# A minibinder against a bacterial RecO domain protein

The binder covered a patch of loops, short strands and helix near the C-terminus of its target, a bacterial RecO N-terminal domain-containing protein. Three binder strands lay across this surface, which mixed nonpolar and polar side chains.

Target sequence: MQEYLSEAVVLDRLPNGDLNGRVVFLTKRFGKLVGRVKSIRKITSKLSGHLQPGNLVQLRMIEKNGLQVVDALKKSRLSLNLAELRFLGELLAEAEPEFTIWEMLVTGRFSWNTALKTLGWDPDFASCAMCASKIEAFHQRTQEFFCKNCASKLRQDEVIYLEVGQ

Starting binder: QILKFMSKKELENARSAKLKKEGGYYILTVYYLEEGKISYKRFYFKESEKEKLKEFIKELLKYVSHKDLKDELRQLIKQL

The two are predicted to dock like this:
């Protein structure tokens, strides 16, 4: 039975039946992994408090018909909001470590500019998809950059605003 | 055929199109103005369907009215 030990950031929690769940992690050692958690929604769950999205945890999983979380201990909490954590999870490749993104997260210096560049969307070589002007935002759904004016006309729940001064 | 996917009003208000290649697909995104907002529609073509993509872009050219978008679409056809 293989065991997976790593620090991890909790990116998302999804239901898996009445009391069970699936948790999406960015693990330091193994990249993005999804682990099952029995009884995570039960009021007496010892793991539920540790496995909140945005927590940095010490994680132990085993492989038995997929990955199962057997232990997690909260170490700290990141400043990214739930939407940002979900967007990051959607952009990350499964089972591929991302050391640059990991370092930014755990040191409290997360930058969408650097994260996007690391993942293959380089803001330095981009122009607005609508008008070709200097960009200030990333549209998650179309994976295109936009200037401030055009970004303001998109659905705001689909837009990540970038650091000014590019 | 194109009118099944975009109305004449949407095509009249279309302003930009972007084409990218990802995961074995060509993905064409057409951006248009709608009541002061930017809306979009995305069209997926397998890499083996390059000729269907060219024909789709030619159909767009028949209905779009903005010069800059027409120039973009002609450039996309040349790149394929």
């Amino acid at each position: 039975m293989q065991e997976y030990l790593s620090e991890a950031v909790v990116l998302d929690r999804l239901p898996n039946g009445d009391l069970n769940g699936r948790v999406v992690f960015l693990t330091k050692r193994f990249g993005k992994l999804v682990g099952r958690v029995k009884s995570i929604r039960k009021i007496t769950s010892k793991l539920s408090g540790h496995l909140q999205p945005g927590n940095l945890v010490q994680l132990r999983m085993i492989e038995k018909n997929g990955l199962q979380v057997v232990d997690a201990l909260k170490k700290s909490r990141l400043s990214l909001n739930l939407a940002e954590l979900r967007f990051l999870g959607e952009l990350l490749a499964e089972a591929e470590p991302e050391f640059t993104i990991w370092e930014m997260l755990v040191t409290g210096r997360f930058s969408w500019n650097t994260a996007l560049k690391t993942l293959g969307w380089d803001p330095d070589f981009a122009s607005c998809a609508m008008c070709a002007s200097k960009i200030e935002a990333f549209h998650q759904r179309t994976q295109e950059f936009f200037c401030k004016n055009c970004a303001s006309k998109l659905r705001q729940d689909e837009v990540i605003y970038l650091e000014v001064g590019q | 055929q194109i009118l099944k996917f975009m109305s004449k009003k949407e095509l009249e208000n279309a302003r930009s199109a972007k084409l990218k290649k990802e995961g074995g697909y060509y993905i064409l995104t057409v951006y248009y103005l709608e009541e002061g907002k930017i809306s979009y529609k995305r069209f997926y073509f397998k890499e083996s369907e390059k000729e269907k993509l060219k024909e789709f872009i030619k159909e767009l050219l028949k209905y779009v009215s903005h010069k800059d978008l027409k120039d973009e679409l002609r450039q996309l056809i040349k790149q394929l």

Residues numbered up to 80 belong to the binder, and all higher numbers to the target. Every structure and outcome came from comparing computer predictions, with nothing measured. Each round mutated the incumbent, the best design so far.

## The strands around target T142

Round 1 tried K20I+Y40W. On strand 1, K20 hydrogen-bonded to the T142 backbone; on strand 3, Y40 packed against H139 and T142 and hydrogen-bonded to E158. Incorporating the pair was predicted to reduce affinity. I20 made no stable contact, W40 added R141 but lost E158, and Y31 let go of T142. Removing two polar anchors probably hurt, though their shares could not be separated.

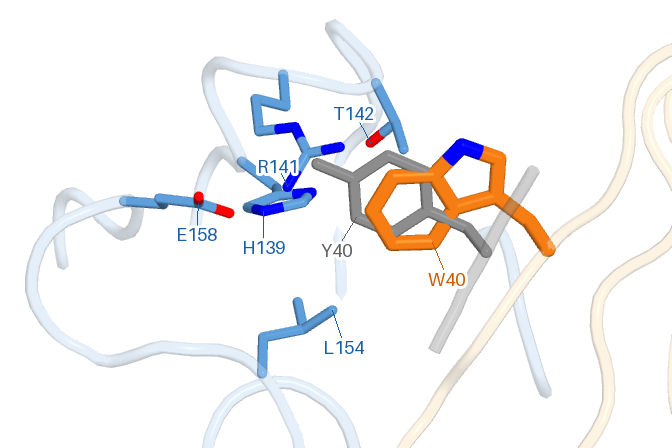
Y40W near H139, R141, T142 and E158, with the old side chain gray, the new one orange and target residues blue. Throughout, dashed lines are the polar contacts of just the one model drawn; the text follows the consensus of the predictions, so the two can differ.

Round 2 tested K20R, lengthening the side chain that reached the T142 backbone. The modelled interface was likely worse than the incumbent's. R20 kept that bond and both touched and hydrogen-bonded to Q143, but Y40 lost its bond to E158, which may have outweighed the gain.

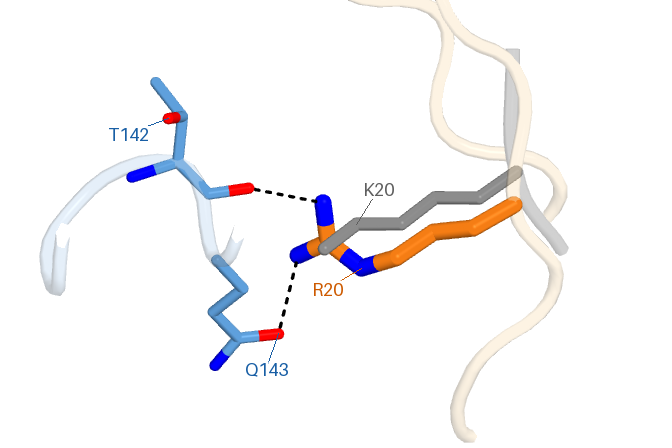
K20R beside T142 and Q143.

## The middle of the sheet

Round 3 introduced I38V on strand 3, where I38 nestled against M130, C150, K153 and L154 and shared a backbone hydrogen bond with K153. Predicted affinity turned out lower. V38 kept the backbone bond but missed C150, and the Y40–E158 bond disappeared. Being one carbon shorter, valine probably underfilled the site.

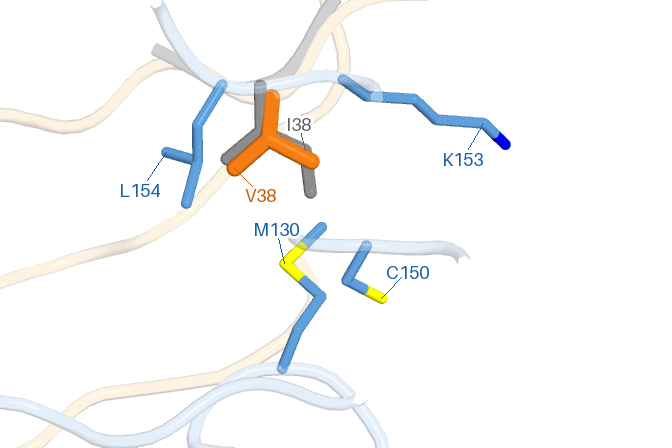
I38V among M130, C150, K153 and L154.

Round 4 made K20T, again replacing the lysine bonded to the T142 backbone. This was predicted to reduce affinity sharply, and no reliable binding arrangement emerged. Threonine was presumably too short to reach the target loop.

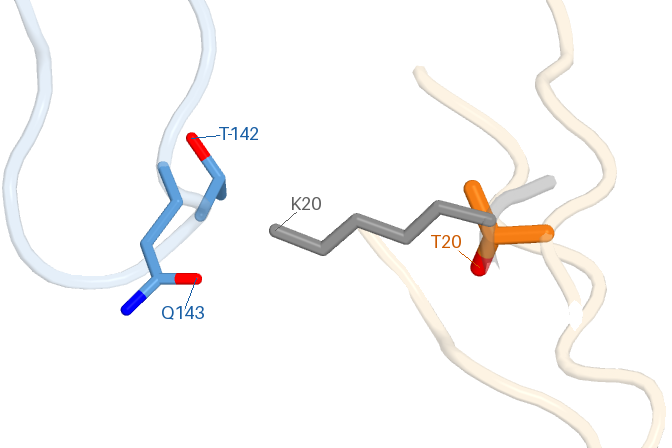
K20T near T142 and Q143.

Round 5 combined Y31I+R42E. Y31, on strand 2, contacted A129, M130, T142 and F146 and hydrogen-bonded to T142. R42, on strand 3, touched T142 and bonded to the R141 backbone. The computed interface was likely far worse than the incumbent's. I31 retained only M130 and T142, and K20 lost its backbone bond. A salt bridge from E42 to R141 and new bonds from K18 did not compensate, perhaps because isoleucine could not replace a broad ring and its hydroxyl.

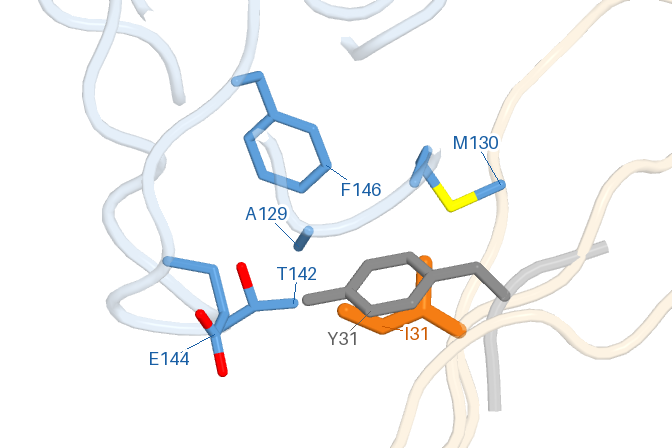
Y31I facing A129, M130, T142 and F146.

Round 6 tried K37Q+I38F, changing the strand 3 lysine that leaned on K153 and the isoleucine between M130 and L154. Predicted affinity turned out much lower, and the binder's placement became uncertain. A rigid phenyl ring may have crowded the site, although neither mutation was tested alone.

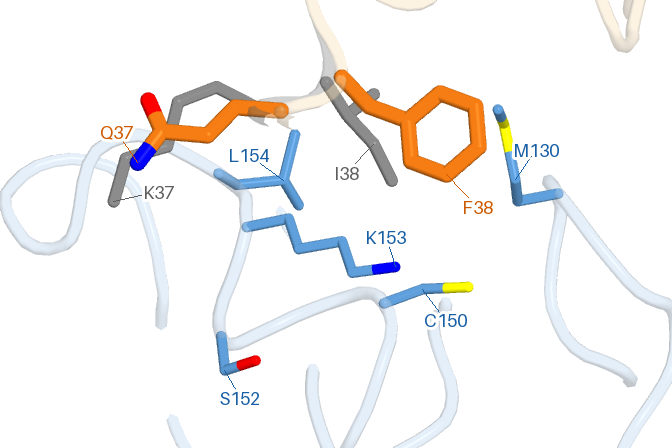
K37Q+I38F laid onto the earlier pose, near M130, C150, K153 and L154.

Round 7 paired Y31R+Y40F, replacing the tyrosines hydrogen-bonded to T142 and E158, respectively. Incorporating both was expected to weaken binding greatly. No dependable complex was obtained. Plausible causes were the loss of both hydroxyls and a charge placed against nonpolar M130 and F146.

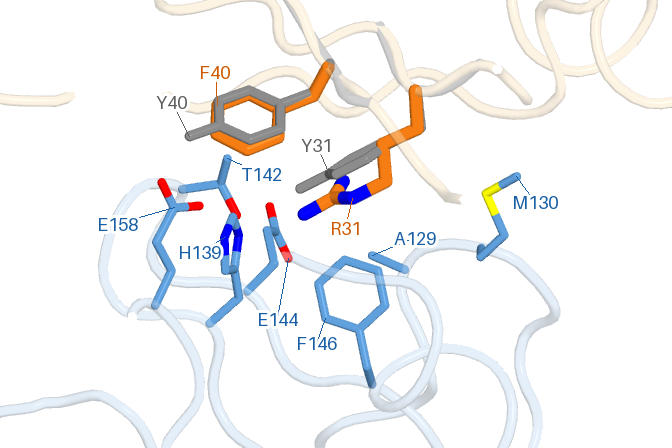
Y31R+Y40F laid onto the earlier pose, near M130, T142, F146 and E158.

Round 8 tested Y31H+K37Q, altering the ring over M130 and F146 and the lysine against K153. The modelled interface was likely worse than the incumbent's. Q37 still touched K153, whereas H31 kept only M130 and bonded to E144. The K18–E144 contact and Y40–E158 bond also vanished. The smaller, more polar ring probably covered the patch less well.

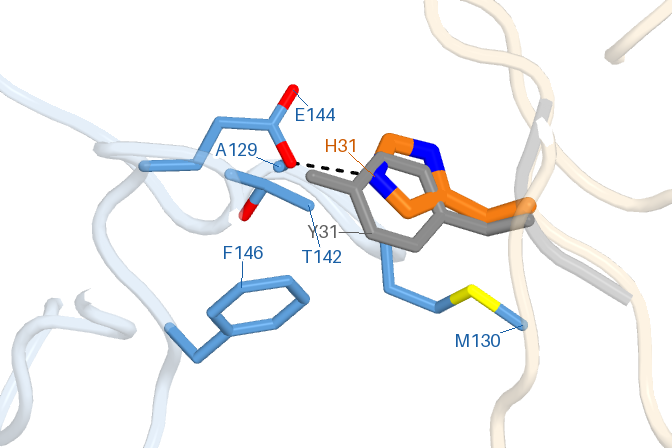
Y31H near A129, M130, T142, E144 and F146.

## The loop and strands near target M130 and K153

Round 9 made G36H in the loop before strand 3, where glycine only grazed K153. Predicted affinity turned out far lower, with no trustworthy pose. Contacts did not explain this, but glycine may have allowed a backbone turn that histidine strained.

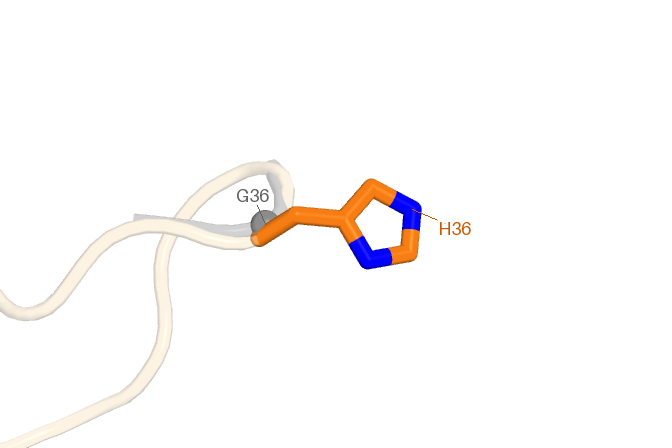
G36H laid onto the earlier pose, with no target residue close enough to draw.

Round 10 combined K18W+I38D. K18 lay on strand 1 against A129 and E144, while I38 sat between M130 and L154. The pair was predicted to reduce affinity severely, and the model found no convincing placement. Burying a carboxylate among nonpolar groups is usually costly, though the bulky tryptophan could also have interfered.

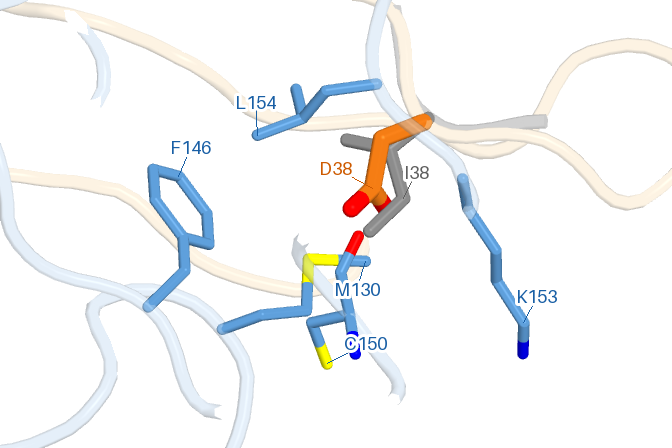
I38D laid onto the earlier pose, among M130, F146, C150, K153 and L154.

Round 11 tried S16N+I38L. On strand 1, S16 touched M130 and hydrogen-bonded to the A129 backbone; I38 met M130 too. The computed interface was likely much worse than the incumbent's, and its geometry was unresolved. Asparagine may have been too large, or leucine's different branching may have fitted poorly.

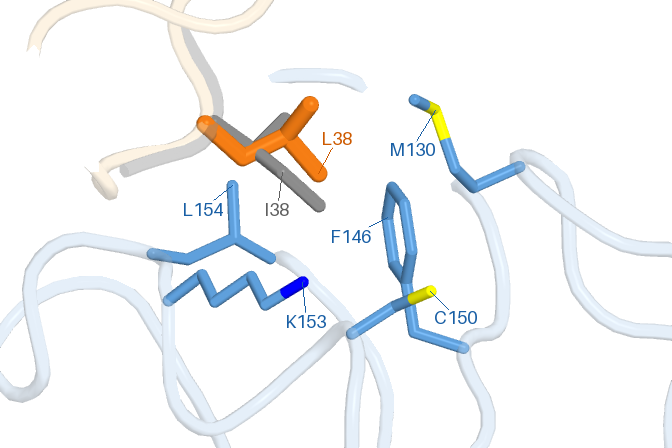
I38L among M130, F146, C150, K153 and L154.

Round 12 introduced K37Y, replacing the lysine that rested against K153. Predicted affinity turned out higher, and this design became the incumbent. Y37 contacted the same residue, so no new partner explained the gain. Tyrosine may have relieved repulsion between the two lysines while supporting the strand.

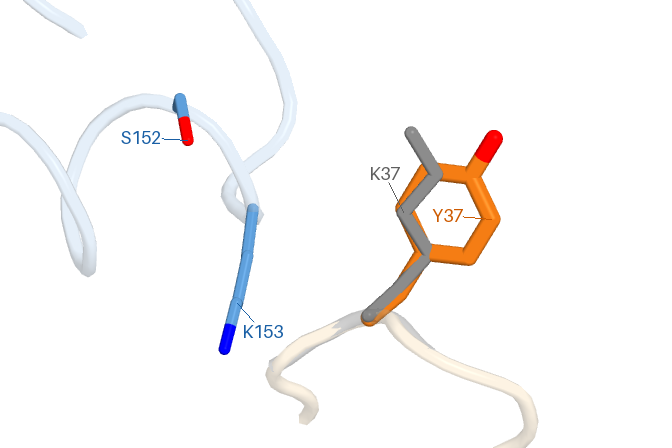
K37Y beside S152 and K153.

Round 13 tested Y31M+Y37D, removing the ring over M130 and F146 and the new ring against K153. Incorporating the pair was predicted to cut affinity steeply, leaving no reliable pose. Aspartate might have attracted K153, but it is poorly suited to strands, and methionine lacked the hydroxyl that had bonded to T142.

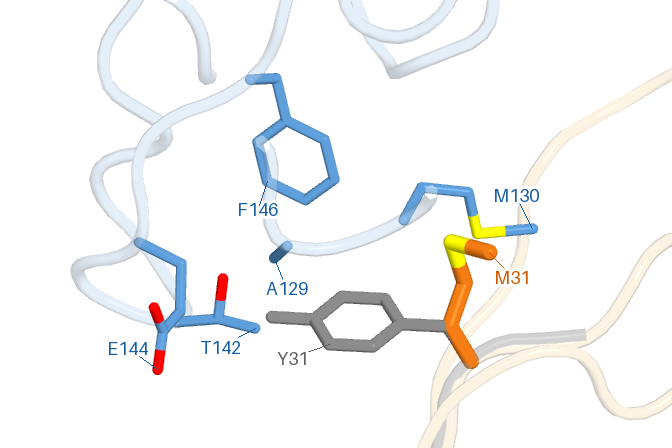
Y31M laid onto the earlier pose, near A129, M130, T142 and F146.

## The sheet against target residues 141–144

Round 14 paired K18E+Y31I. K18 had touched A129 and E144, and Y31 had spanned A129, M130, T142 and F146. The modelled interface was likely far worse than the incumbent's, with no settled arrangement. Repulsion between E18 and E144 may have compounded the loss of the ring.

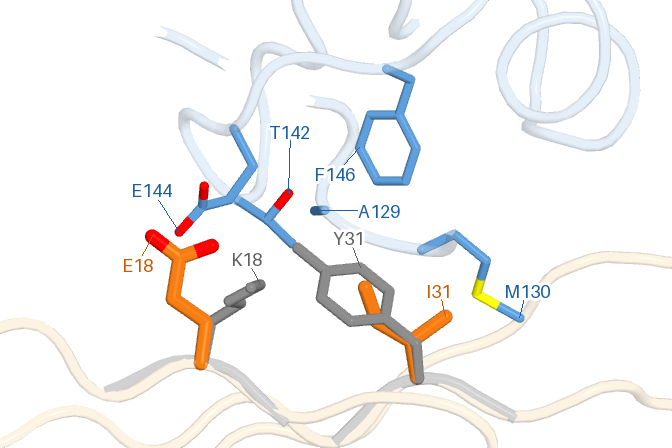
K18E+Y31I laid onto the earlier pose, near A129, M130, T142, E144 and F146.

Round 15 made T29V on strand 2, where threonine only brushed T142 in the incumbent. Predicted affinity turned out about the same, and the mutation was not kept. V29 packed against T142 and Y40 gained R141, while R42 slipped off T142. The similarly shaped side chain seemed merely to redistribute contacts.

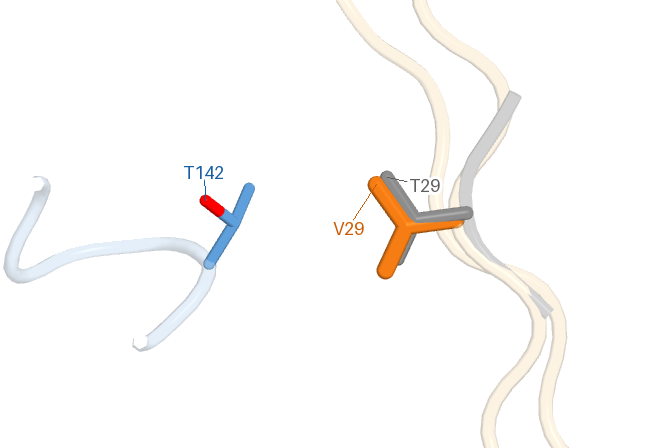
T29V beside T142.

Round 16 revisited K20R, now alongside Y37. In this incumbent, K20 bonded to the T142 and Q143 backbones and formed a salt bridge with E144. The mutation was predicted to leave affinity essentially unaltered and was set aside. R20 kept the salt bridge and Q143 bond, trading the T142 bond for packing against Q143, apparently an even exchange.

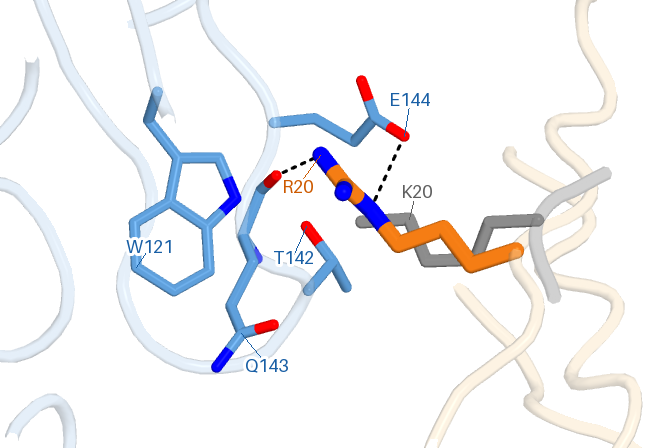
K20R near T142, Q143 and E144.

Round 17 combined K20R+R42Q. K20 had engaged T142, Q143 and E144, while R42 had touched T142 and bonded to the R141 backbone. The computed interface was likely better than the incumbent's, and both mutations were carried forward. R20 packed against and hydrogen-bonded to Q143, while Q42 only skimmed R141 and T142. Since K20R alone had been neutral, R42Q appeared to make the difference in this background. The sparser contacts did not explain why, but removing a positive charge near R141 may have helped.

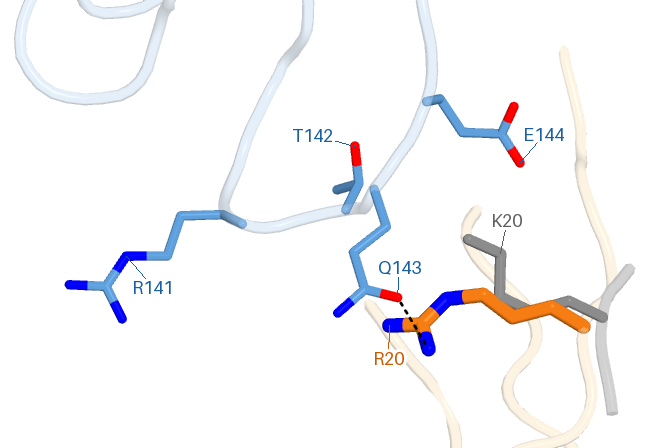
K20R near R141, T142, Q143 and E144.

## The helix outside the contact surface

Round 18 tried E72I in helix 3, where glutamate had no lasting target contact. Predicted affinity turned out much lower, and no credible pose emerged. The interface offered no explanation, though a branched, nonpolar residue might have unsettled the binder's helix.

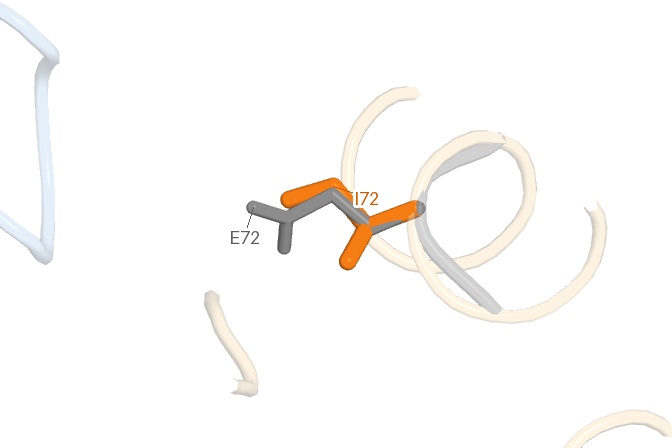
E72I laid onto the earlier pose, with no target residue close enough to draw.

## What the target asked of a binder

The best design came from round 17 and carried K20R+K37Y+R42Q. It was predicted to bind better than the start, with a confidently modelled interface.

Final binder: QILKFMSKKELENARSAKLRKEGGYYILTVYYLEEGYISYKQFYFKESEKEKLKEFIKELLKYVSHKDLKDELRQLIKQL

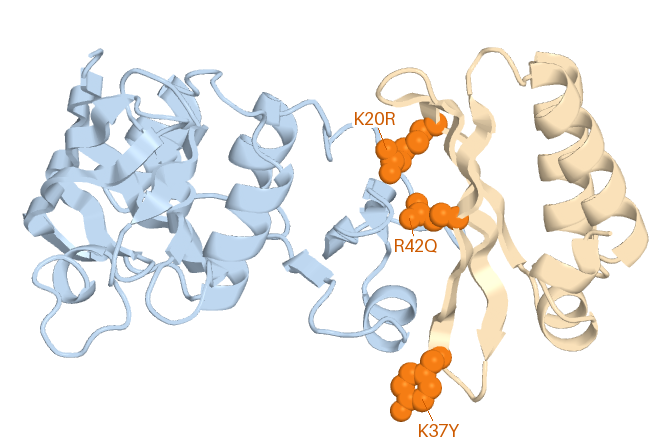
The whole final complex, with the target pale blue, the binder pale orange and side chains that differ from the start as orange spheres.

The predictions favored keeping the core: Y31 over A129, M130 and F146 with a hydrogen bond to T142; I38 among M130, C150, K153 and L154; and Y40 against H139 with a bond to E158. Every variant altering these fared worse, though only I38 was mutated alone. R15, S16 and L33 completed the cover of M130, and K18 lay against A129 and E144.

At the rim, the predictions favored a long, basic side chain at 20, tyrosine at 37 and, alongside R20, neutral glutamine at 42, while position 29 accepted threonine or valine. They argued against shortening residues 20 or 38, putting charge into the nonpolar core, and replacing G36 with histidine or E72 with isoleucine, however little those two touched the target.